# A minibinder on a helical face of Clostridium superoxide dismutase

The surface we are looking at lies toward the C-terminal end of a Clostridium superoxide dismutase. It is mostly helical, with a stretch of hydrophobic side chains and charged residues among them. A 94-residue minibinder covers it using strands, loops and helices. All the structures and binding effects here come from computation, and none has been measured.

Here is the target: MITEKKYNFNSLAGFSNELLKAHYDIYVNYINDLNKLWKVSYTPGFRSDDTNHSLMRSLKSKEIYTLNGIKLHELYFENMTGKNTKPYGPILKEIGKQFSSYNNFISYLTEVAISMKGWVILSIDSLDGRFHLFGNDFHDTSAILASHPLMVLDVQEHSYFKDFINDKGKYVETFINNLDWKILNDRFKAYIFQNKLRTLSRSDGDFGVCPFMSMQDTFY

And here is the starting binder: GKTYLLAEPIGDADNKLIVAASNSKTGKYQEVKLDLDDPDSAKAVIKMFDKIIDFDELSKKQKEDLIDLIEYLEDVDDPEVERLANKLKRKLRR

Folding the sequences together gives this model.
Amino acid sequence: MITEKKYNFNSLAGFSNELLKAHYDIYVNYINDLNKLWKVSYTPGFRSDDTNHSLMRSLKSKEIYTLNGIKLHELYFENMTGKNTKPYGPILKEIGKQFSSYNNFISYLTEVAISMKGWVILSIDSLDGRFHLFGNDFHDTSAILASHPLMVLDVQEHSYFKDFINDKGKYVETFINNLDWKILNDRFKAYIFQNKLRTLSRSDGDFGVCPFMSMQDTFY
Amino acid sequence: GKTYLLAEPIGDADNKLIVAASNSKTGKYQEVKLDLDDPDSAKAVIKMFDKIIDFDELSKKQKEDLIDLIEYLEDVDDPEVERLANKLKRKLRR
């Protein structure tokens, strides 16, 4: 079973404690819901007794929705800290390269954020190795296979309504002013290490054979 | 292959990885727990690469990629990391 993570919201500027607490409580409810769902779903011999299979369909859809909701909220809270808020580092250089400029990226981010009702996610996609700014309306449509998230912004009403009402532009501005560039750079560097080391490992075309022992291989 | 390299996340931490190297020709193997904020772990990774990688089997592109990775390790802003990184980069540029 999984447990909620704790976050320190004390460095955030422009958000009320009431909004942040309400948003965190929604995240904790997703944790509780998934634990209940997985307790039932992992029971040996579990099957829906609905002959039209609508209960199994509902359970499987809710599973993806809830799990993605957890992961997206964790990534969002993690990168919105009010610390390290001045853009810097290798991720800023790559943003400037791929979006023509930092200011162009911020304009694009803002337009996508105002247009969507779910999430805005900056990712590296394995298909082309490039940065993409994705927007969606629902948790279950937010996951892109083999895509590595760098920055996550919640644009659902519960993320901003208590403080900003209908001024979503001000919410987005407030988020950007609290965005933690150390977290963004950590995510980018970790991906680059994994990706480039994998490429080096395959230099002679040897495929399907893993010479590495896990840290736990010593149990033998 | 002769040299094999791997990096895998430790749990869901953004800044912590297991970095491993193996060389089947020499029989050498090592793992390092890399913390991107910890200079001692960065030094250990650079030393592991220097000890285990067969640089003669790397293409020009692969050497450039490895130099880029080493430069990311230097972001910890530590004089000894910089010294070790520069020593290894000189080997890669030969």

Each variant is made from the best design so far, which we call the template, and is compared with it. Substitutions are always in the binder.

## L73V

We begin in the binder's second helix, where L73 rests against the target's F193. With valine here, the design is far less likely to bind, by the model. No reliable pose emerges, so we have no new contacts to inspect. Valine is shorter and less comfortable in a helix, and either property could explain the loss. We keep the starting design.

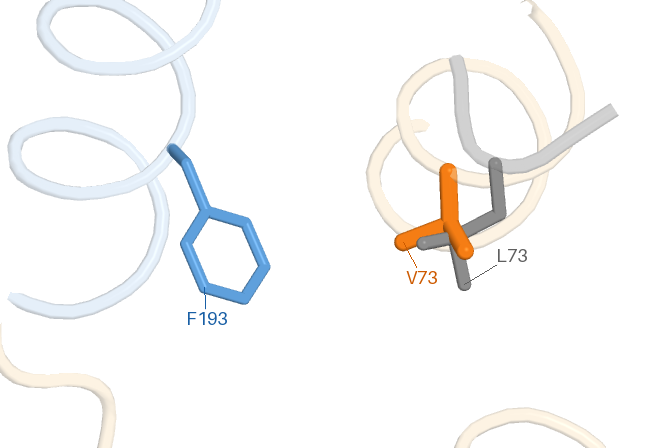
L73V beside target F193, with the old side chain in gray, the new one in orange and the target in blue. Only one of the repeated predictions is pictured each time, with dashes for its possible hydrogen bonds; the text follows the consensus of the predictions, so the two can differ.

## L5S

On the binder's first strand, L5 touches target L197 and L200 and makes a backbone hydrogen bond to S201. Serine underperforms in silico, so leucine stays. Again the binder cannot be placed with confidence. A small polar side chain is probably poor cover for the target's leucines.

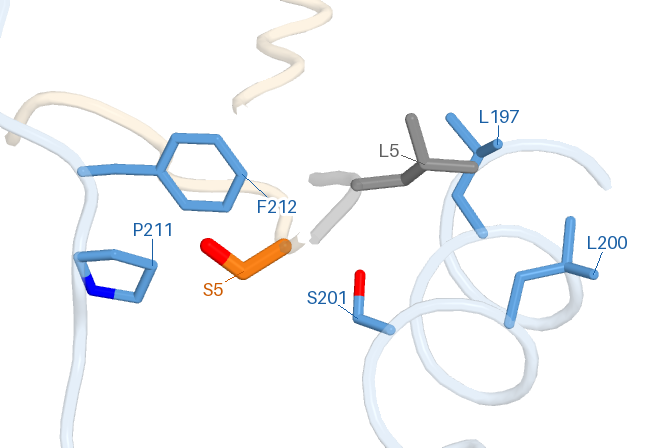
L5S, laid onto the earlier design's pose, with target L197, L200, S201, P211 and F212.

## D14P

D14, in a binder loop, forms a salt bridge with target R187 but also sits near the negative charge of E78. Put proline there and the modelled interaction gets stronger. P14 lies against target E78, D186 and R187, and binder A7 picks up target F193. Removing the repulsion, and perhaps stiffening the loop, seems to be worth more than the salt bridge. This becomes the template.

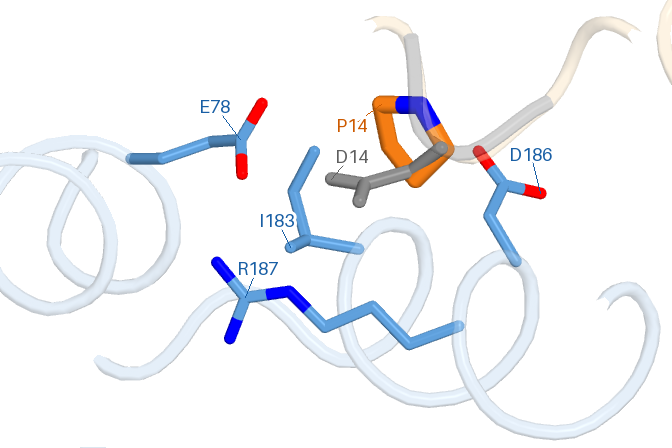
D14P among target E78, I183, D186 and R187.

## L36F

In another binder loop, L36 touches only K189 of the target. Phenylalanine outperforms it in silico by a wide margin. The ring reaches target D186, K189, A190 and F193; meanwhile binder Y72 gains contact with F193, and P14 lets go of target R187. The broader side chain probably fills space that leucine leaves open. We carry it forward.

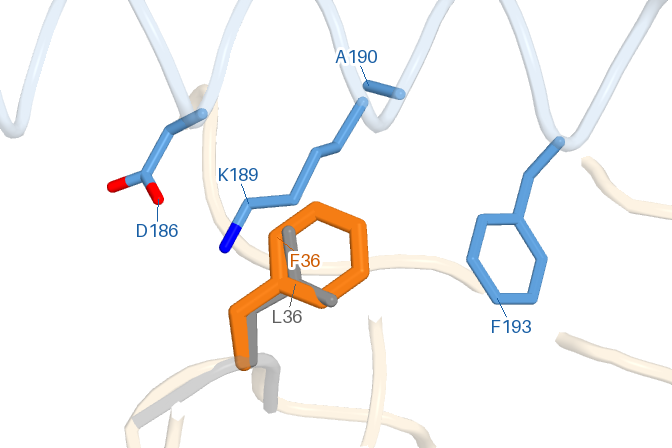
L36F against target D186, K189, A190 and F193.

## L69E

Back on the second helix, binder L69 sits among target I192, F193, K196 and L197. With glutamate, the modelled interaction gets much weaker. E69 keeps I192 and L197 but loses F193 and K196, although binder P14 regains target R187. Notice that no salt bridge forms with K196. The likely cost is a charge placed in a largely hydrophobic site, and the template keeps its leucine.

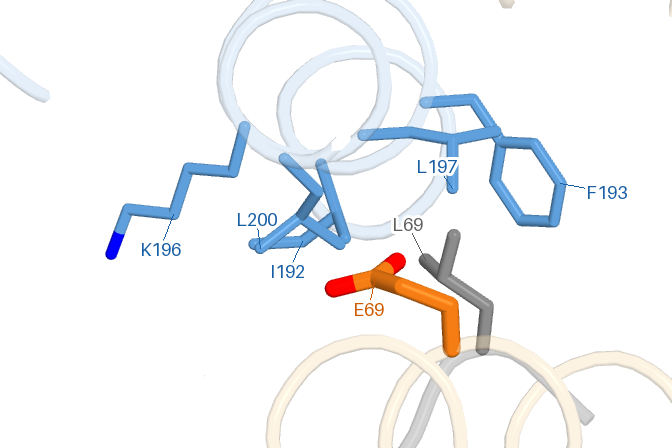
L69E with target I192, F193, K196, L197 and L200.

## L6S/A20R/L66I/D68E

Now several substitutions come together. The binder's strand residues L6 and A20 both touch target F212; on its second helix, L66 grazes target L200 and D68 pairs with K196. The combination is more likely to bind, by the model, and becomes the template.

S6 only brushes target L197, and R20 has no stable partner on the target. However, I66 settles against L200, and E68 lies along K196 while keeping the salt bridge. Binder L17 and F49 also gain target Q194 and L197, respectively. Closer packing along the target helix may outweigh the lost F212 contacts, but we cannot credit any one substitution.

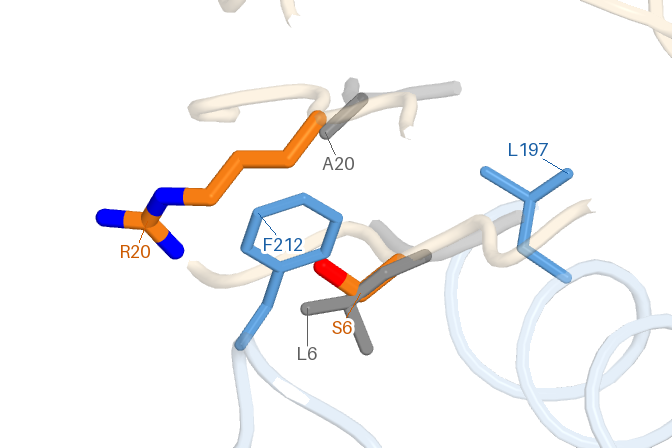
L6S and A20R with target L197 and F212.

## E8R/P9H/P14D/Q62F

On the binder's first strand, E8 skims target Q194 and P9 rests on it. Binder P14 touches target E78 and D186, and Q62, in the second helix, touches target L200. This variant heavily underperforms in silico and is set aside.

Yet it adds contacts: H9 hydrogen-bonds to Q194, F62 reaches target S203 as well as L200, and R8 grazes Q194 and target D217. D14 recovers both its salt bridge to R187 and its unfavorable neighbor E78. Given the earlier D14P result, that reversal probably contributes, though the other substitutions may too.

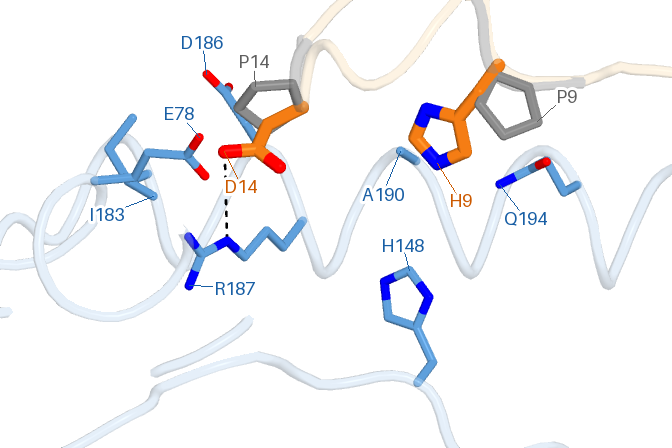
P14D and P9H with target residues including E78, D186, R187 and Q194.

## F36L

The binder's F36 spans target D186, K189, A190 and F193. When it returns to leucine, the modelled interaction gets weaker. Only the K189 contact survives. We have now seen this exchange in both directions, which supports the idea that the ring's wider coverage matters. F36 stays.

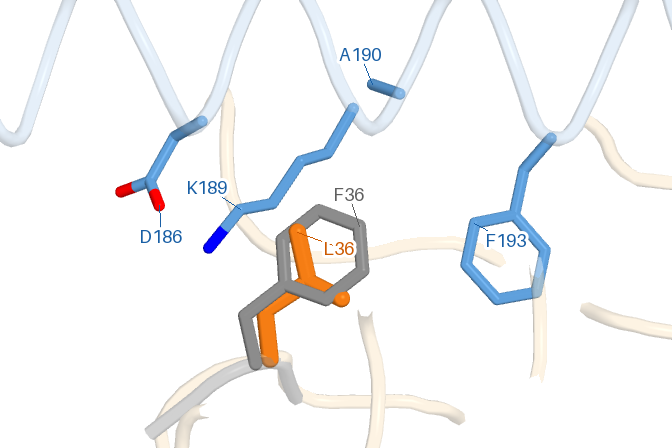
F36L against target D186, K189, A190 and F193.

## N15D

The binder's loop residue N15 lies against target D186. Aspartate makes the design less likely to bind, by the model. D15 touches D186 and R187 but brings its negative charge close to that of D186. The loop's contacts also rearrange: binder D12 trades its salt bridge with target K5 for contact with K71, and binder P14 moves from target E78 and D186 to L75 and H148. Repulsion is a plausible cause, and we retain asparagine.

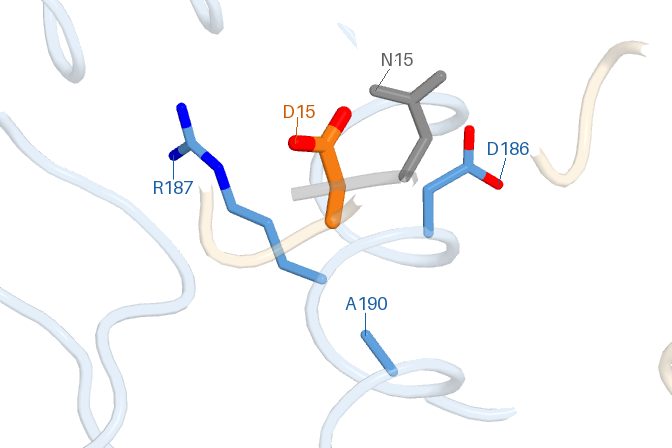
N15D, with the old binder laid onto the new pose, near target D186, R187 and A190.

## V19Y

On the second strand, binder V19 scarcely reaches target L197. The tyrosine variant underperforms in silico, leaving the template unchanged. Y19 does contact target F193 and L197, but binder A7 loses F193, and binder F49 and L69 both lose L197. The large ring appears to gain its place by crowding out its neighbors.

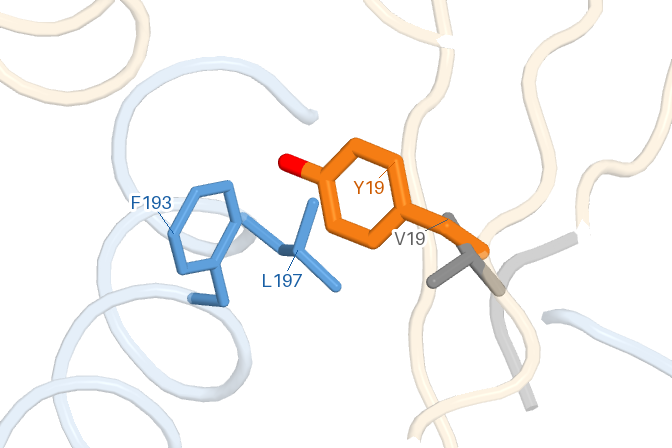
V19Y beside target F193 and L197.

## L58G

L58, in a binder loop, makes only glancing contact with target L200. With glycine, the design is about as likely to bind as before, by the model. The pose shifts: G58 makes a backbone hydrogen bond with target S201, and binder T3 and Y4 engage target L200 and T199. In exchange, binder L5 loses its bond to S201, I66 loses L200, and L69 loses target K196. The gains and losses may simply cancel, and the template stands.

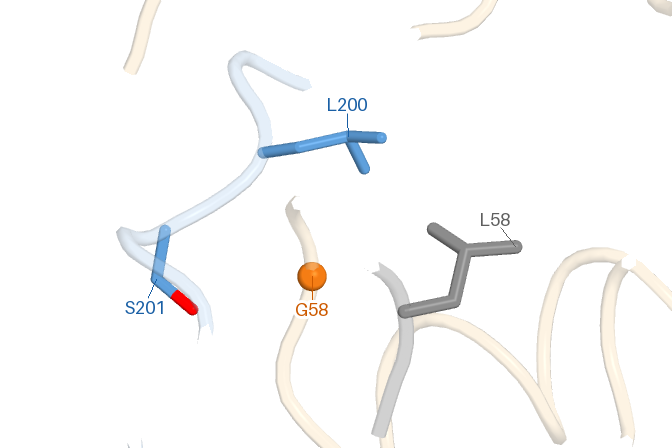
L58G near target L200 and S201.

## S22G

In the template, S22 on the second strand has no lasting contact with the target. Glycine leaves the modelled interaction essentially unchanged. It finds no steady partner either, which probably explains the indifference. We keep serine.

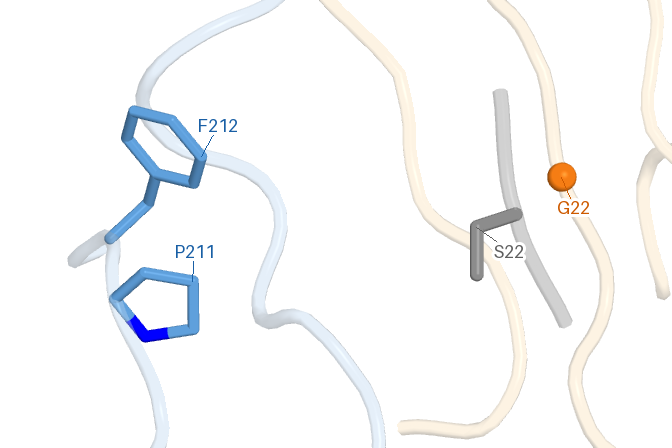
S22G with target P211 and F212.

## G1R/L5D/E8R/L69V

The binder's terminal G1 has no steady contact, and E8 just reaches target Q194. Binder L5 covers target L197 and L200 and bonds to S201, while L69 meets target I192, F193, K196 and L197. Together, the substitutions weaken the modelled interaction and are not kept.

R1 remains unengaged, and R8 finds target F219. D5 keeps L197 and hydrogen-bonds to the target backbone at R198 and T199, but loses L200; V69 loses I192. Binder L17 and Y72 also lose Q194 and F193, respectively. Thinner hydrophobic coverage at positions 5 and 69 would fit the single substitutions there, though this variant cannot separate the effects.

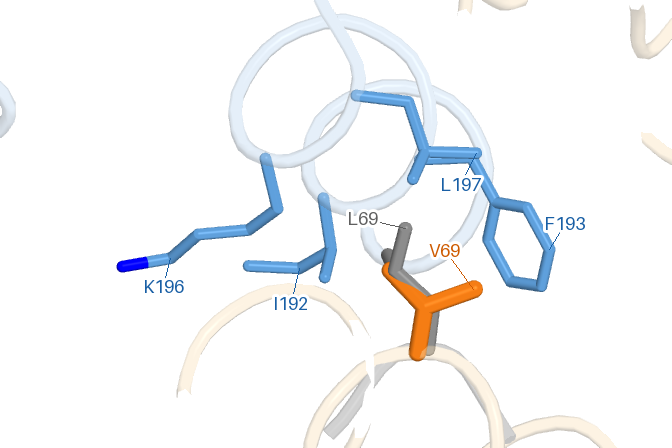
L69V among target I192, F193, K196 and L197.

## R20F/D37G/F49Y/L69R

Binder R20 has no regular target contact, and the loop residue D37 pairs with target K182 while sitting near D186. F49, in the binder's first helix, touches target L197, and L69 occupies its familiar site. By the model, this variant is much less likely to bind, so the template holds.

The pose shifts, and binder P14 leaves target E78 and D186 for L75, H148 and P149. F20 finds target P211, G37 gives up the salt bridge, and Y49 switches to target F193. R69 hydrogen-bonds to the backbone of target K196 but loses I192. After L69E, a charge at position 69 is a reasonable suspect, although it is not isolated here.

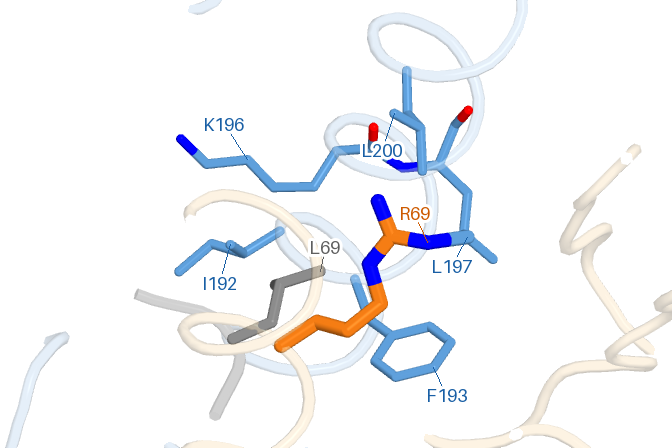
L69R with target I192, F193, K196, L197 and L200.

## Y72T

Y72, on the binder's second helix, stretches across target P90, K189, I192 and F193. Threonine underperforms in silico by a large margin and is dropped. T72 keeps K189 and F193 but misses P90 and I192. Elsewhere, binder V19 gains F193 and F49 loses target L197. The short, branched side chain probably cannot replace the ring's reach, and may suit the helix less well.

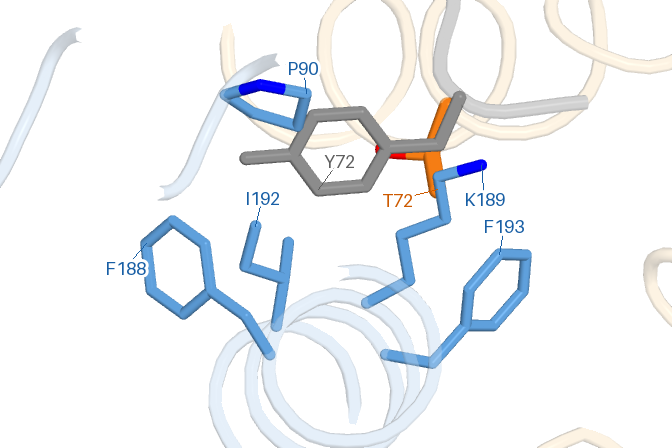
Y72T with target P90, F188, K189, I192 and F193.

## L6S/D14P/A20R/L36F/L66I/D68E together

Our best design overall combines D14P, L36F and L6S/A20R/L66I/D68E. It far outperforms the starting binder in silico, and its interface is predicted with confidence.

Here is its sequence: GKTYLSAEPIGDAPNKLIVRASNSKTGKYQEVKLDFDDPDSAKAVIKMFDKIIDFDELSKKQKEDIIELIEYLEDVDDPEVERLANKLKRKLRR

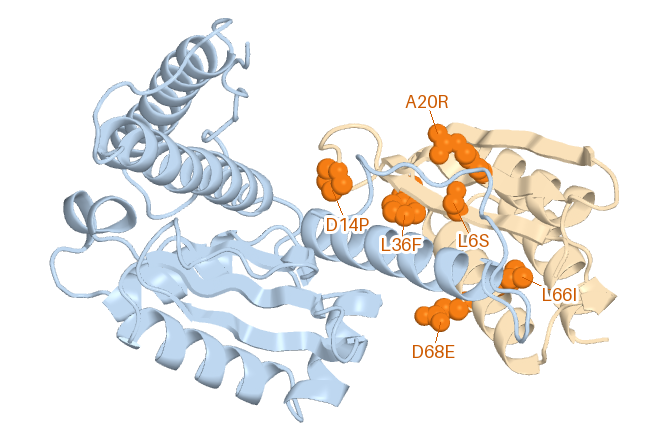
The whole final complex, with the target in pale blue, the binder in pale orange and side chains that differ from the start as orange spheres.

So what does this target want? The predictions favor hydrophobic coverage of its I192, F193, L197 and L200. On the binder, that means leucines at positions 5, 69 and 73, with the broad rings of F36 and Y72 alongside. Near the target's acidic E78 and D186, they favor the uncharged P14 and N15 over aspartate. The best model also has salt bridges from binder D65 and E68 to target K196, D75 to K189, D37 to K182 and D12 to K5, though none is tested alone.

Binder positions 22 and 58 each tolerate glycine in silico. The predictions argue against shrinking the central hydrophobic side chains, putting charge among them, or crowding them with tyrosine at position 19. They favor added bulk where it covers open target surface and leaves the neighboring hydrophobic contacts in place.